The target is the carbon dioxide concentrating mechanism protein CcmL, from Eubacteriales.

Target sequence: MLLGQVAGKVWATKKSPALTGQAFLTVRVGERLLVCADCVGAGEGETVLVATGGAARVAAGAELPIDAAIVGILDES

Starting antibody Fv, numbered sequentially along each chain: VH: EVQLVESGGGLVKPGGSLKLSCAASGFTFGDYFMSWVRQSPEKRLEWVAEVTAFAGSTYYPDTLTGRFTISRDNAKNTLYLEMTSLRSEDTAMYYCASSDDTRSYWGQGTLVTVSA VL: DIVMTQSPSSLAVSVGEKVTMSCRSSQSSSYSSLLRLLIAWFQQKPGQSPKMLIYWGSNRASGVPDRFTGSGSGTDFTLTISSVQAEDLAVYYCKQNFSTYTFGGGTKLEIK

Folding the sequences together gives this model.
């Protein structure tokens, strides 16, 4: 599990069929910039929890060729 | 069964180079993040490199100053660590690890000794 | 600089006793109730490589006995062994996932 901030949206002219309908956001984790499947409808600037590897695929779809998924949005409360 | 077998360790002089290999079996190698973690003679654990499964992105701690390069060959189920400009403080057991948030597989390690 | 401080550095207990060891992060955050999710615990038995015990602060990895419990809040995290067994002789490491991965210095558990 990583903690980061949504940096922007990912747009592609073409996607593989396995990725159709999946939203992707970029998330900044320190100096890293990760492309994450968005499972929760996160917006730019929000602080998010990111599942990685197999846990990302459990959250977003077992057959997706992804490294990371946004699984939570954090509020400062 | 999951197996990770490191090789390529040995004795090198300061300023030397080594390339470590890790042969993986018993799991779908291309689906896992792969890492190198080292353990000093004082038993301190230090993460030294990571490569992601699909994007192939690489990450390193700032303290290694770009001397180490991680790479993977998914066709051969093999992970590599290229080490250059080796120093005495790089003396450690180097473990190959496959991991995600909920699972972590480790090899038995390969010893790197940096000594004049 | 994130530092993970583990305490005690070592302890010795008898079989059946309860053990609690701690891990403290130097990182502070307004999200303190959720920082536990960045924590994993590892067990390293003599002559072996580390094995994951706990992920996301409180979830047991596959095959880990129920006597191992991870907990914590804020910057203070604990691993508890409810009834120590002889096979629990090991060094225990915490690890925190921020922008990098940081291990604590370890807690050595010895059996009397």
């Amino acid at each position: 599990m990583l903690l980061g901030q949504v940096a922007g949206k990912v747009w592609a002219t073409k996607k593989s069929p396995a990725l159709t309908g999946q939203a992707f956001l970029t998330v900044r984790v320190g100096e890293r910039l990760l492309v994450c499947a968005d499972c929760v409808g996160a917006g730019e600037g929000e602080t998010v929890l990111v599942a990685t590897g197999g846990a990302a695929r459990v959250a977003a779809g077992a057959e997706l060729p992804i490294d990371a998924a946004i699984v939570g949005i954090l509020d400062e409360s | 069964e999951v197996q990770l077998v490191e090789s390529g360790g040995g004795l090198v002089k300061p300023g030397g180079s080594l390339k470590l290999s890790c042969a993986a079996s018993g799991f779908t190698f291309g689906d896992y993040f792969m890492s190198w973690v080292r353990q000093s003679p004082e038993k301190r654990l230090e993460w030294v490199a990571e490569v992601t499964a699909f994007a192939g992105s690489t990450y390193y701690p700032d303290t290694l100053t770009g001397r180490f390069t991680i790479s993977r060959d998914n066709a051969k189920n093999t992970l590599y660590l290229e080490m250059t400009s080796l120093r005495s403080e790089d003396t450690a057991m180097y473990y190959c690890a496959s991991s995600d948030d909920t699972r972590s597989y480790w090899g038995q390690g390969t010893l790197v000794t940096v000594s004049a | 600089d994130i530092v993970m401080t583990q305490s005690p550095s070592s302890l010795a207990v008898s079989v059946g006793e309860k053990v609690t060891m701690s891990c403290r992060s130097s990182q502070s955050s307004s999200y303190s109730s959720l920082l536990r999710l960045l924590i994993a615990w590892f067990q390293q038995k003599p002559g072996q490589s580390p094995k994951m015990l706990i992920y996301w602060g409180s979830n047991r990895a596959s095959g880990v006995p129920d006597r191992f419990t991870g907990s914590g809040s804020g910057t203070d995290f604990t691993l508890t062994i409810s009834s120590v067994q002889a096979e629990d002789l090991a060094v225990y490491y915490c690890k925190q996932n921020f922008s990098t991965y940081t291990f604590g210095g370890g807690t050595k558990l010895e059996i009397k």

All structures and binding outcomes here are computed predictions, with no measurements behind them.

Candidate 1 changes A to T at VH position 53 and L to W at VL position 38. Predicted binding is greatly reduced relative to the starting design, our initial reference. The VH A53 backbone hydrogen-bonds to target D67, and VL L38 rests against target M1, L2 and L3. Either larger residue may crowd its site, but the candidate has no reliable pose to show this.

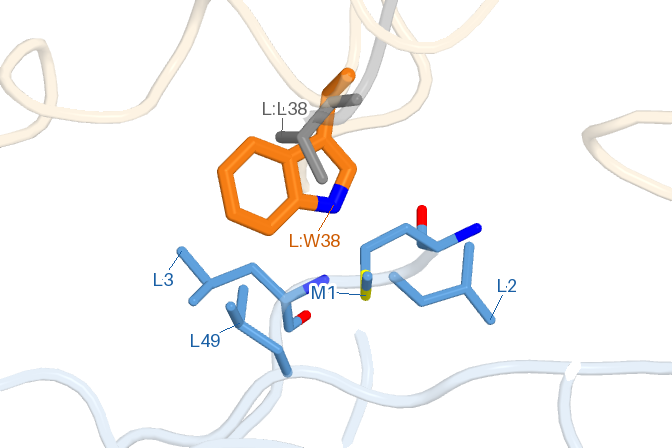
L to W at VL position 38 beside target M1, L2, L3 and L49, with the old side chain gray, the new one orange and target residues blue. Only one of the repeated predictions is pictured each time, with dashes for its possible hydrogen bonds; the discussion ignores those that don't recur across predictions.

Candidate 2, F to E at VH position 54 with Y to V at VH position 59, is predicted to weaken binding. VH F54 covers target P65, I66 and D67, while VH Y59 lies against target R32. The new contacts are uncertain, but trading a ring for a carboxylate near acidic D67 plausibly costs packing and adds repulsion.

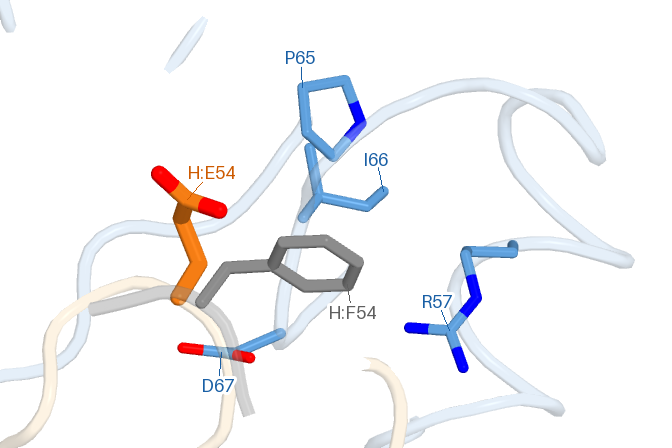
F to E at VH position 54, overlaid on the reference pose near target R57, P65, I66 and D67.

Candidate 3 makes two VL substitutions, Y to N at position 31 and W to Y at position 56. Predicted binding is essentially unchanged. VL Y31 hydrogen-bonds to target T47 and contacts D75 and E76, whereas asparagine only grazes target L74 and D75. VL Y56 keeps target M1 but loses A55. The lost contacts appear dispensable.

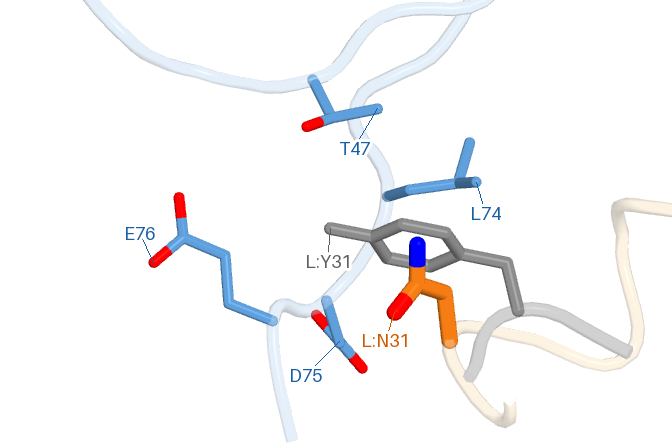
Y to N at VL position 31, with target T47, L74, D75 and E76.

Candidate 4 pairs Y to L at VH position 59 with L to V at VL position 38, and predicted affinity stays about level. Leucine still meets target R32, and valine retains target M1 and L3. Two hydrogen bonds disappear elsewhere, perhaps offset by new packing, including VL Y101 against target L2.

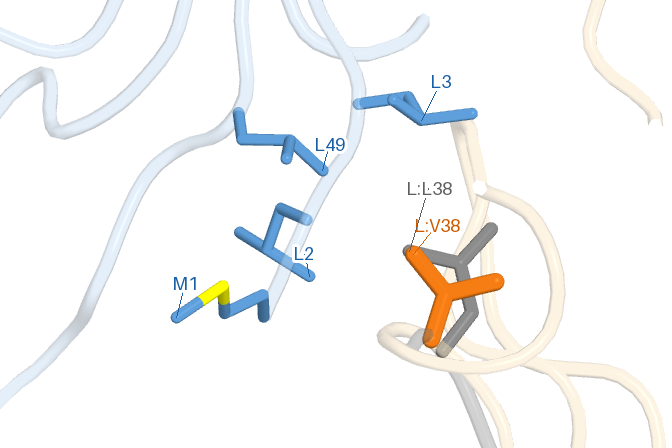
L to V at VL position 38, with target M1, L2, L3 and L49.

Candidate 5 introduces E to P at VH position 50 and S to F at VL position 99. The calculation strongly disfavors it. Proline cannot reproduce the salt bridge from VH E50 to target R32, and phenylalanine adds bulk where VL S99 skims target V29, G30 and R32. With no dependable pose, either explanation remains possible.

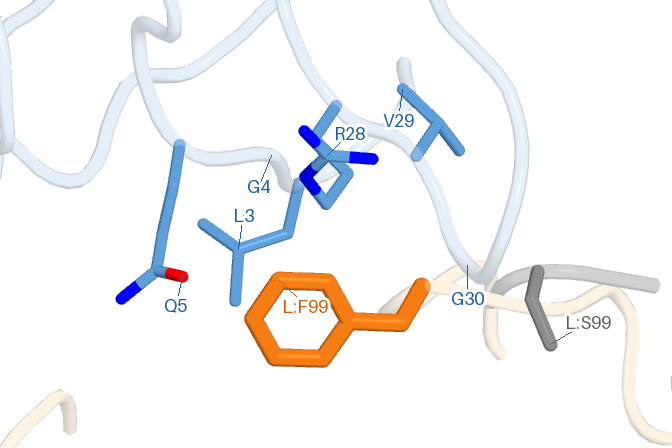
S to F at VL position 99, near target L3, Q5, V29 and G30.

Candidate 6 combines F to R at VH position 33, T to V at VH position 102 and L to D at VL position 35. Predicted affinity is far lower. Of the original residues, only VH F33 steadily touches the target, at T52, G53 and D67. Losing its ring is the likeliest cause, although the new complex cannot be placed reliably.

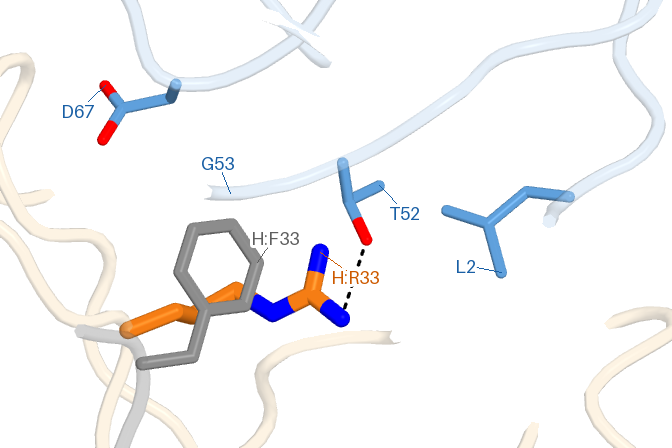
F to R at VH position 33, with target L2, T52, G53 and D67.

Candidate 7 carries Y to S at VH position 59, T to Q at VH position 102 and L to F at VL position 35. The calculation shows no clear preference. Even serine maintains contact with target R32, and the other two positions still form no lasting target contact.

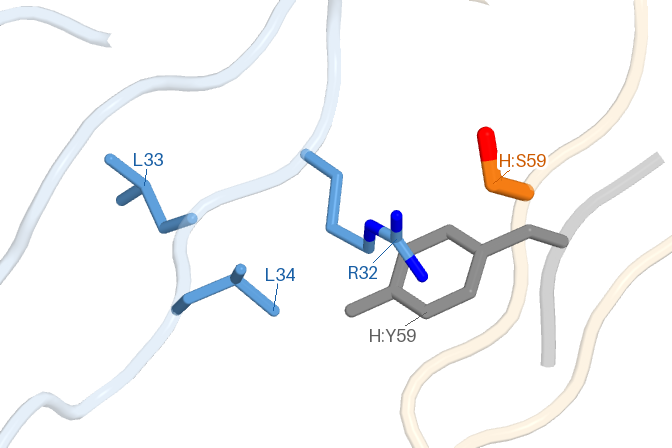
Y to S at VH position 59, beside target R32, L33 and L34.

Candidate 8 changes A to L at VH position 55, Y to T at VL position 31 and S to T at VL position 99. Predicted binding is about the same. VH L55 keeps the backbone hydrogen bond to target D67 and reaches V35. VL T99 meets target G30, while VL T31 loses the tyrosine's contacts, so gains and losses may cancel.

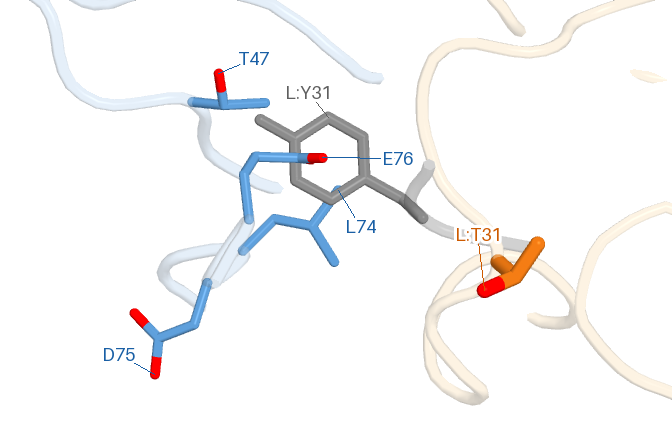
Y to T at VL position 31, with target T47, L74, D75 and E76.

Candidate 9, G to L at VH position 56 with D to E at VH position 101, is predicted to weaken binding greatly. VH D101 hydrogen-bonds to the target backbone at M1 and T52, and to the T52 side chain. Glutamate keeps the charge but may be too long for this network. Leucine could also distort CDR-H2, where glycine just brushes target D67. No trustworthy pose distinguishes these possibilities.

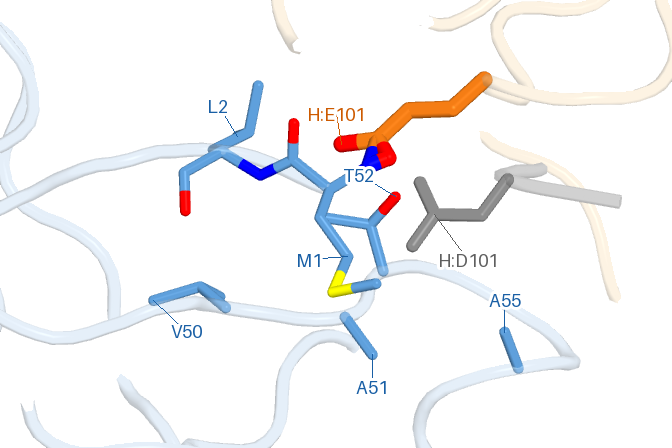
D to E at VH position 101, near target M1, A51, T52 and A55.

Candidate 10 makes the substitutions F to W at VH position 33 and Y to H at VL position 31. Predicted binding is improved, and this becomes the reference. VH W33 lies against target L34, T52 and D67, and hydrogen-bonds to the backbone and side chain of D67. VL H31 gives up the tyrosine's contacts and only grazes target S77. The indole, an aromatic surface with a hydrogen-bond donor, offers a plausible explanation, though neither substitution is tested alone.

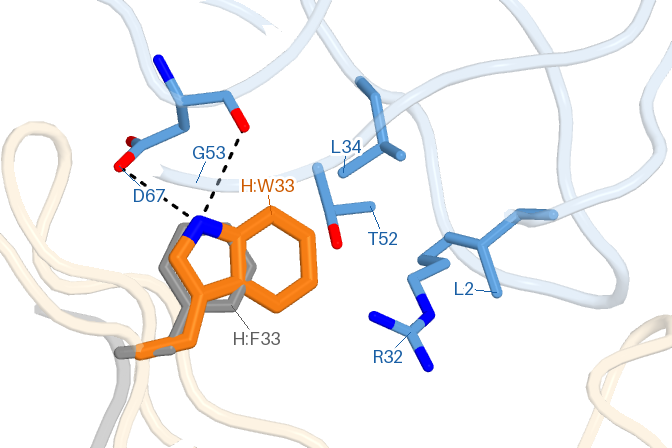
F to W at VH position 33, near target L34, T52, G53 and D67.

Candidate 11 has D to N at VH position 100 and L to F at VL position 38. Its predicted affinity is lower. VH N100 loses the aspartate's hydrogen bond to the backbone of target G54, a helical residue that may prefer a charged acceptor. VL F38 adds target L49 to the leucine's contacts, which either fails to compensate or itself causes crowding.

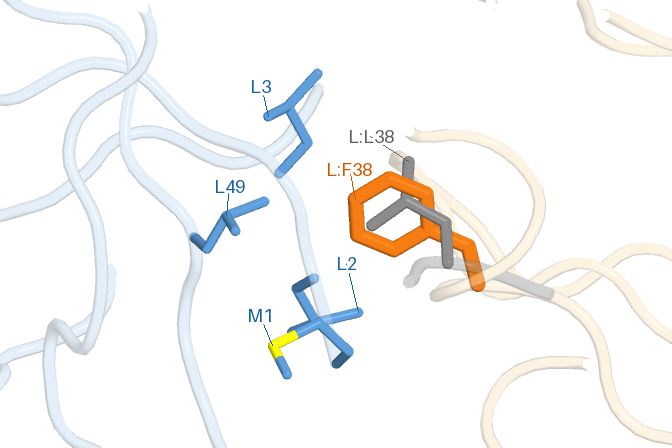
L to F at VL position 38, with target M1, L2, L3 and L49.

Candidate 12, F to D at VH position 54 with Y to F at VH position 59, is strongly disfavored by the calculation. An acid again replaces the ring beside target D67. No reliable pose emerges, but VH position 59 tolerates leucine and serine against target R32, so suspicion falls on position 54.

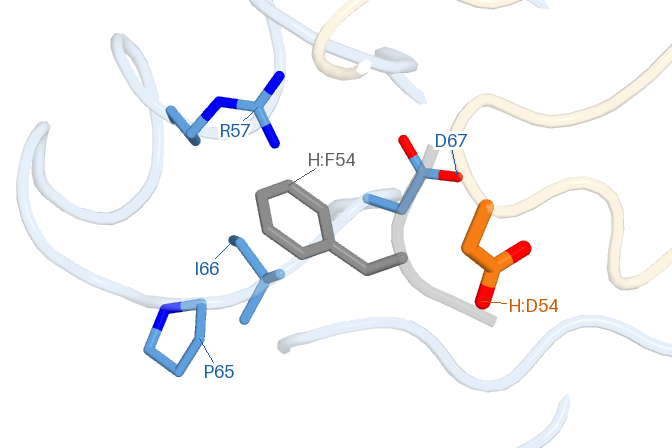
F to D at VH position 54, with target R57, P65, I66 and D67.

Candidate 13 changes A to R at VH position 53 and F to I at VL position 98. Predicted binding is sharply reduced. The new geometry is unresolved, but arginine, like threonine earlier, may disturb the backbone hydrogen bond to target D67. Isoleucine also removes a ring that rests on target L3.

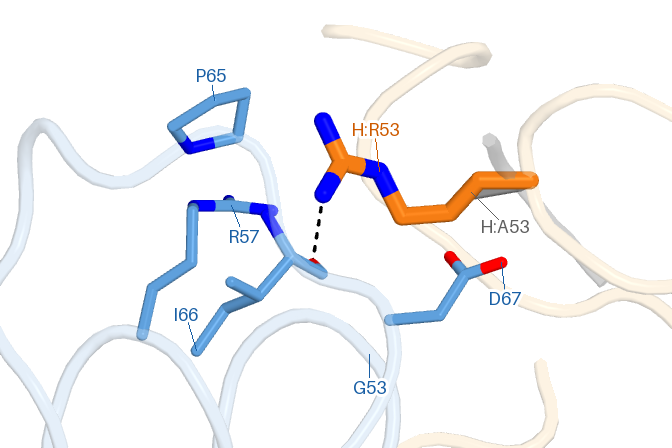
A to R at VH position 53, near target G53, R57, P65 and D67.

Candidate 14 introduces D to K at VH position 31 and E to D at VH position 50. The calculation favors it, and both substitutions enter the reference. VH K31 preserves the backbone hydrogen bond to target R57, and VH D50 the salt bridge to target R32, while VH W33 loses its bond to the target D67 side chain. These contacts do not explain the gain.

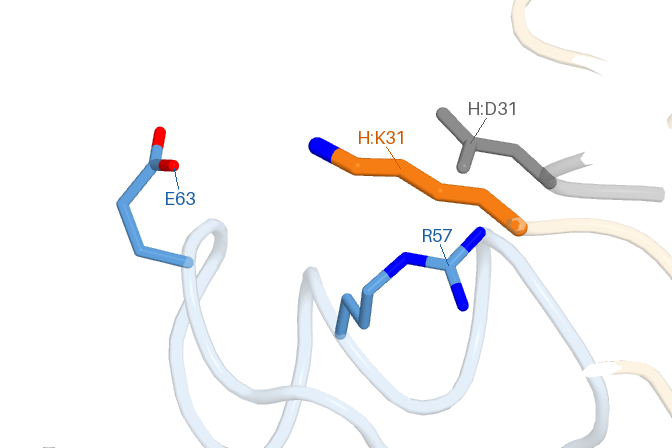
D to K at VH position 31, with target R57 and E63.

Candidate 15 combines H to Y at VL position 31 with S to D at VL position 32, leaving predicted binding about unchanged. In the current reference, VL H31 contacts target L74, D75 and E76 and hydrogen-bonds to the D75 backbone. Tyrosine trades the D75 interactions for target L3 and T47. Neither residue at VL position 32 steadily engages the target.

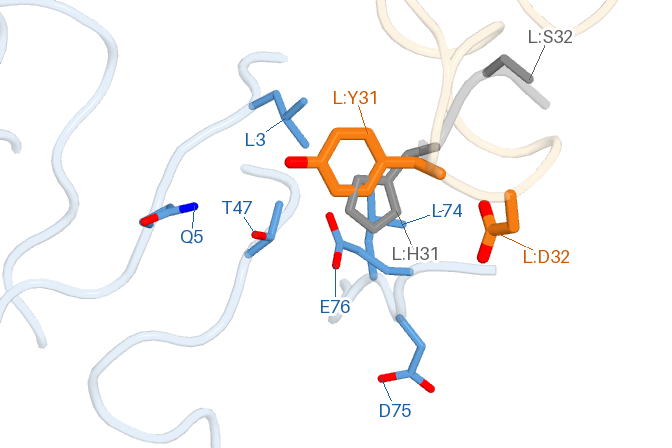
H to Y at VL position 31 and S to D at VL position 32, near target L3, T47, L74, D75 and E76.

Candidate 16 makes three VL substitutions: S to K at position 30, H to Y at position 31 and L to A at position 34. Together they are predicted to strengthen binding and are carried forward. VL K30, like serine, only brushes target E76, and VL A34 retains target L74. VL Y31 rests on target L3 in place of the histidine's partners. Alanine may make room for the ring, and lysine may add weak attraction to E76, but their effects cannot be separated.

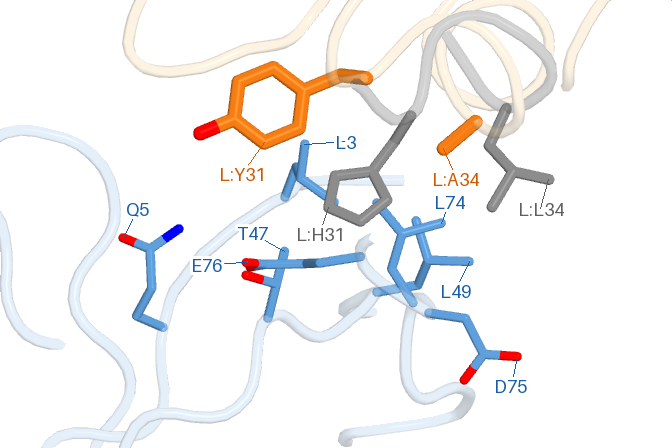
H to Y at VL position 31 and L to A at VL position 34, near target L3, L49, L74 and E76.

Candidate 17 pairs A to L at VH position 55 with S to D at VL position 32. Predicted affinity is similar, so the reference stands. VH L55 again adds target V35 while keeping its backbone bond to target D67, and VL D32 grazes target S77. Elsewhere, target R32 loses its salt bridge to VH D50 and hydrogen bonds to VH S57, possibly cancelling new contacts made by VH Y59 and VL K30.

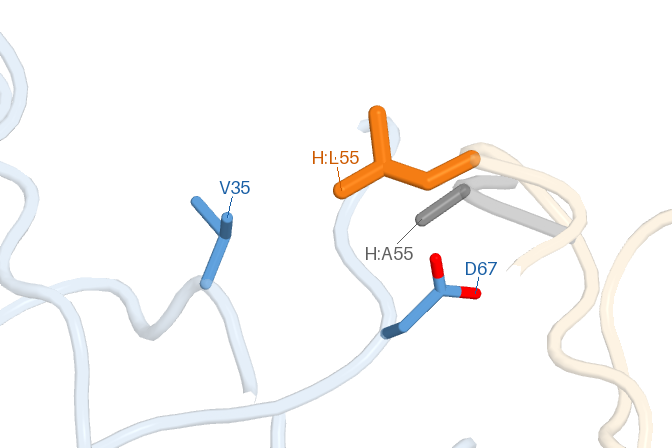
A to L at VH position 55, with target V35 and D67.

The best design overall is candidate 16. Its predicted binding is much improved over the start, and its interface is modelled with moderate confidence. It carries VH K31, W33 and D50 and VL K30 and A34, with VL position 31 back at tyrosine.

Final sequence: VH: EVQLVESGGGLVKPGGSLKLSCAASGFTFGKYWMSWVRQSPEKRLEWVADVTAFAGSTYYPDTLTGRFTISRDNAKNTLYLEMTSLRSEDTAMYYCASSDDTRSYWGQGTLVTVSA VL: DIVMTQSPSSLAVSVGEKVTMSCRSSQSSKYSSALRLLIAWFQQKPGQSPKMLIYWGSNRASGVPDRFTGSGSGTDFTLTISSVQAEDLAVYYCKQNFSTYTFGGGTKLEIK

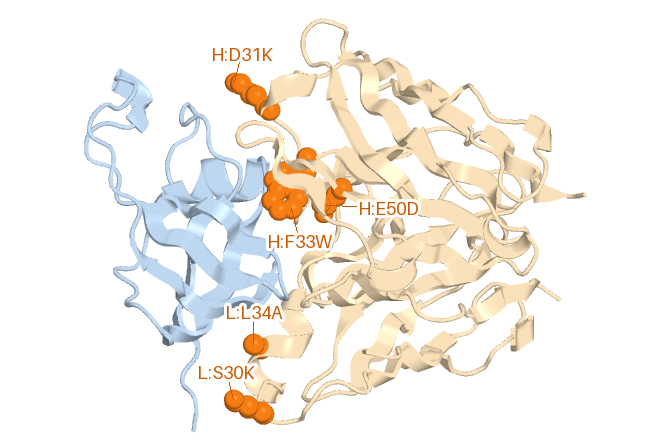
The final complex, with the target pale blue, the binder pale orange and side chains that differ from the start as orange spheres.

The predictions favor a binder that surrounds target D67 with hydrogen bonds from VH T52 and the backbone of VH positions 53 to 55, flanked by aromatic VH W33 and F54. They also favor short acidic side chains: VH D50 against target R32, and VH D100 and D101 against the target backbone at M1, T52, G54 and A55. The hydrophobic target segment M1 to L3 suits a modest aliphatic residue at VL position 38, with aromatics at VL positions 31, 56, 98 and 101. VH positions 55 and 59 and VL position 31 tolerate variety.

The cautions are inferred from combined substitutions. The calculations disfavor designs with an acid at VH position 54, arginine at VH position 33, proline at VH position 50, added bulk at VH positions 53 and 56 or VL position 38, or even conservative replacements of VH D100 and D101.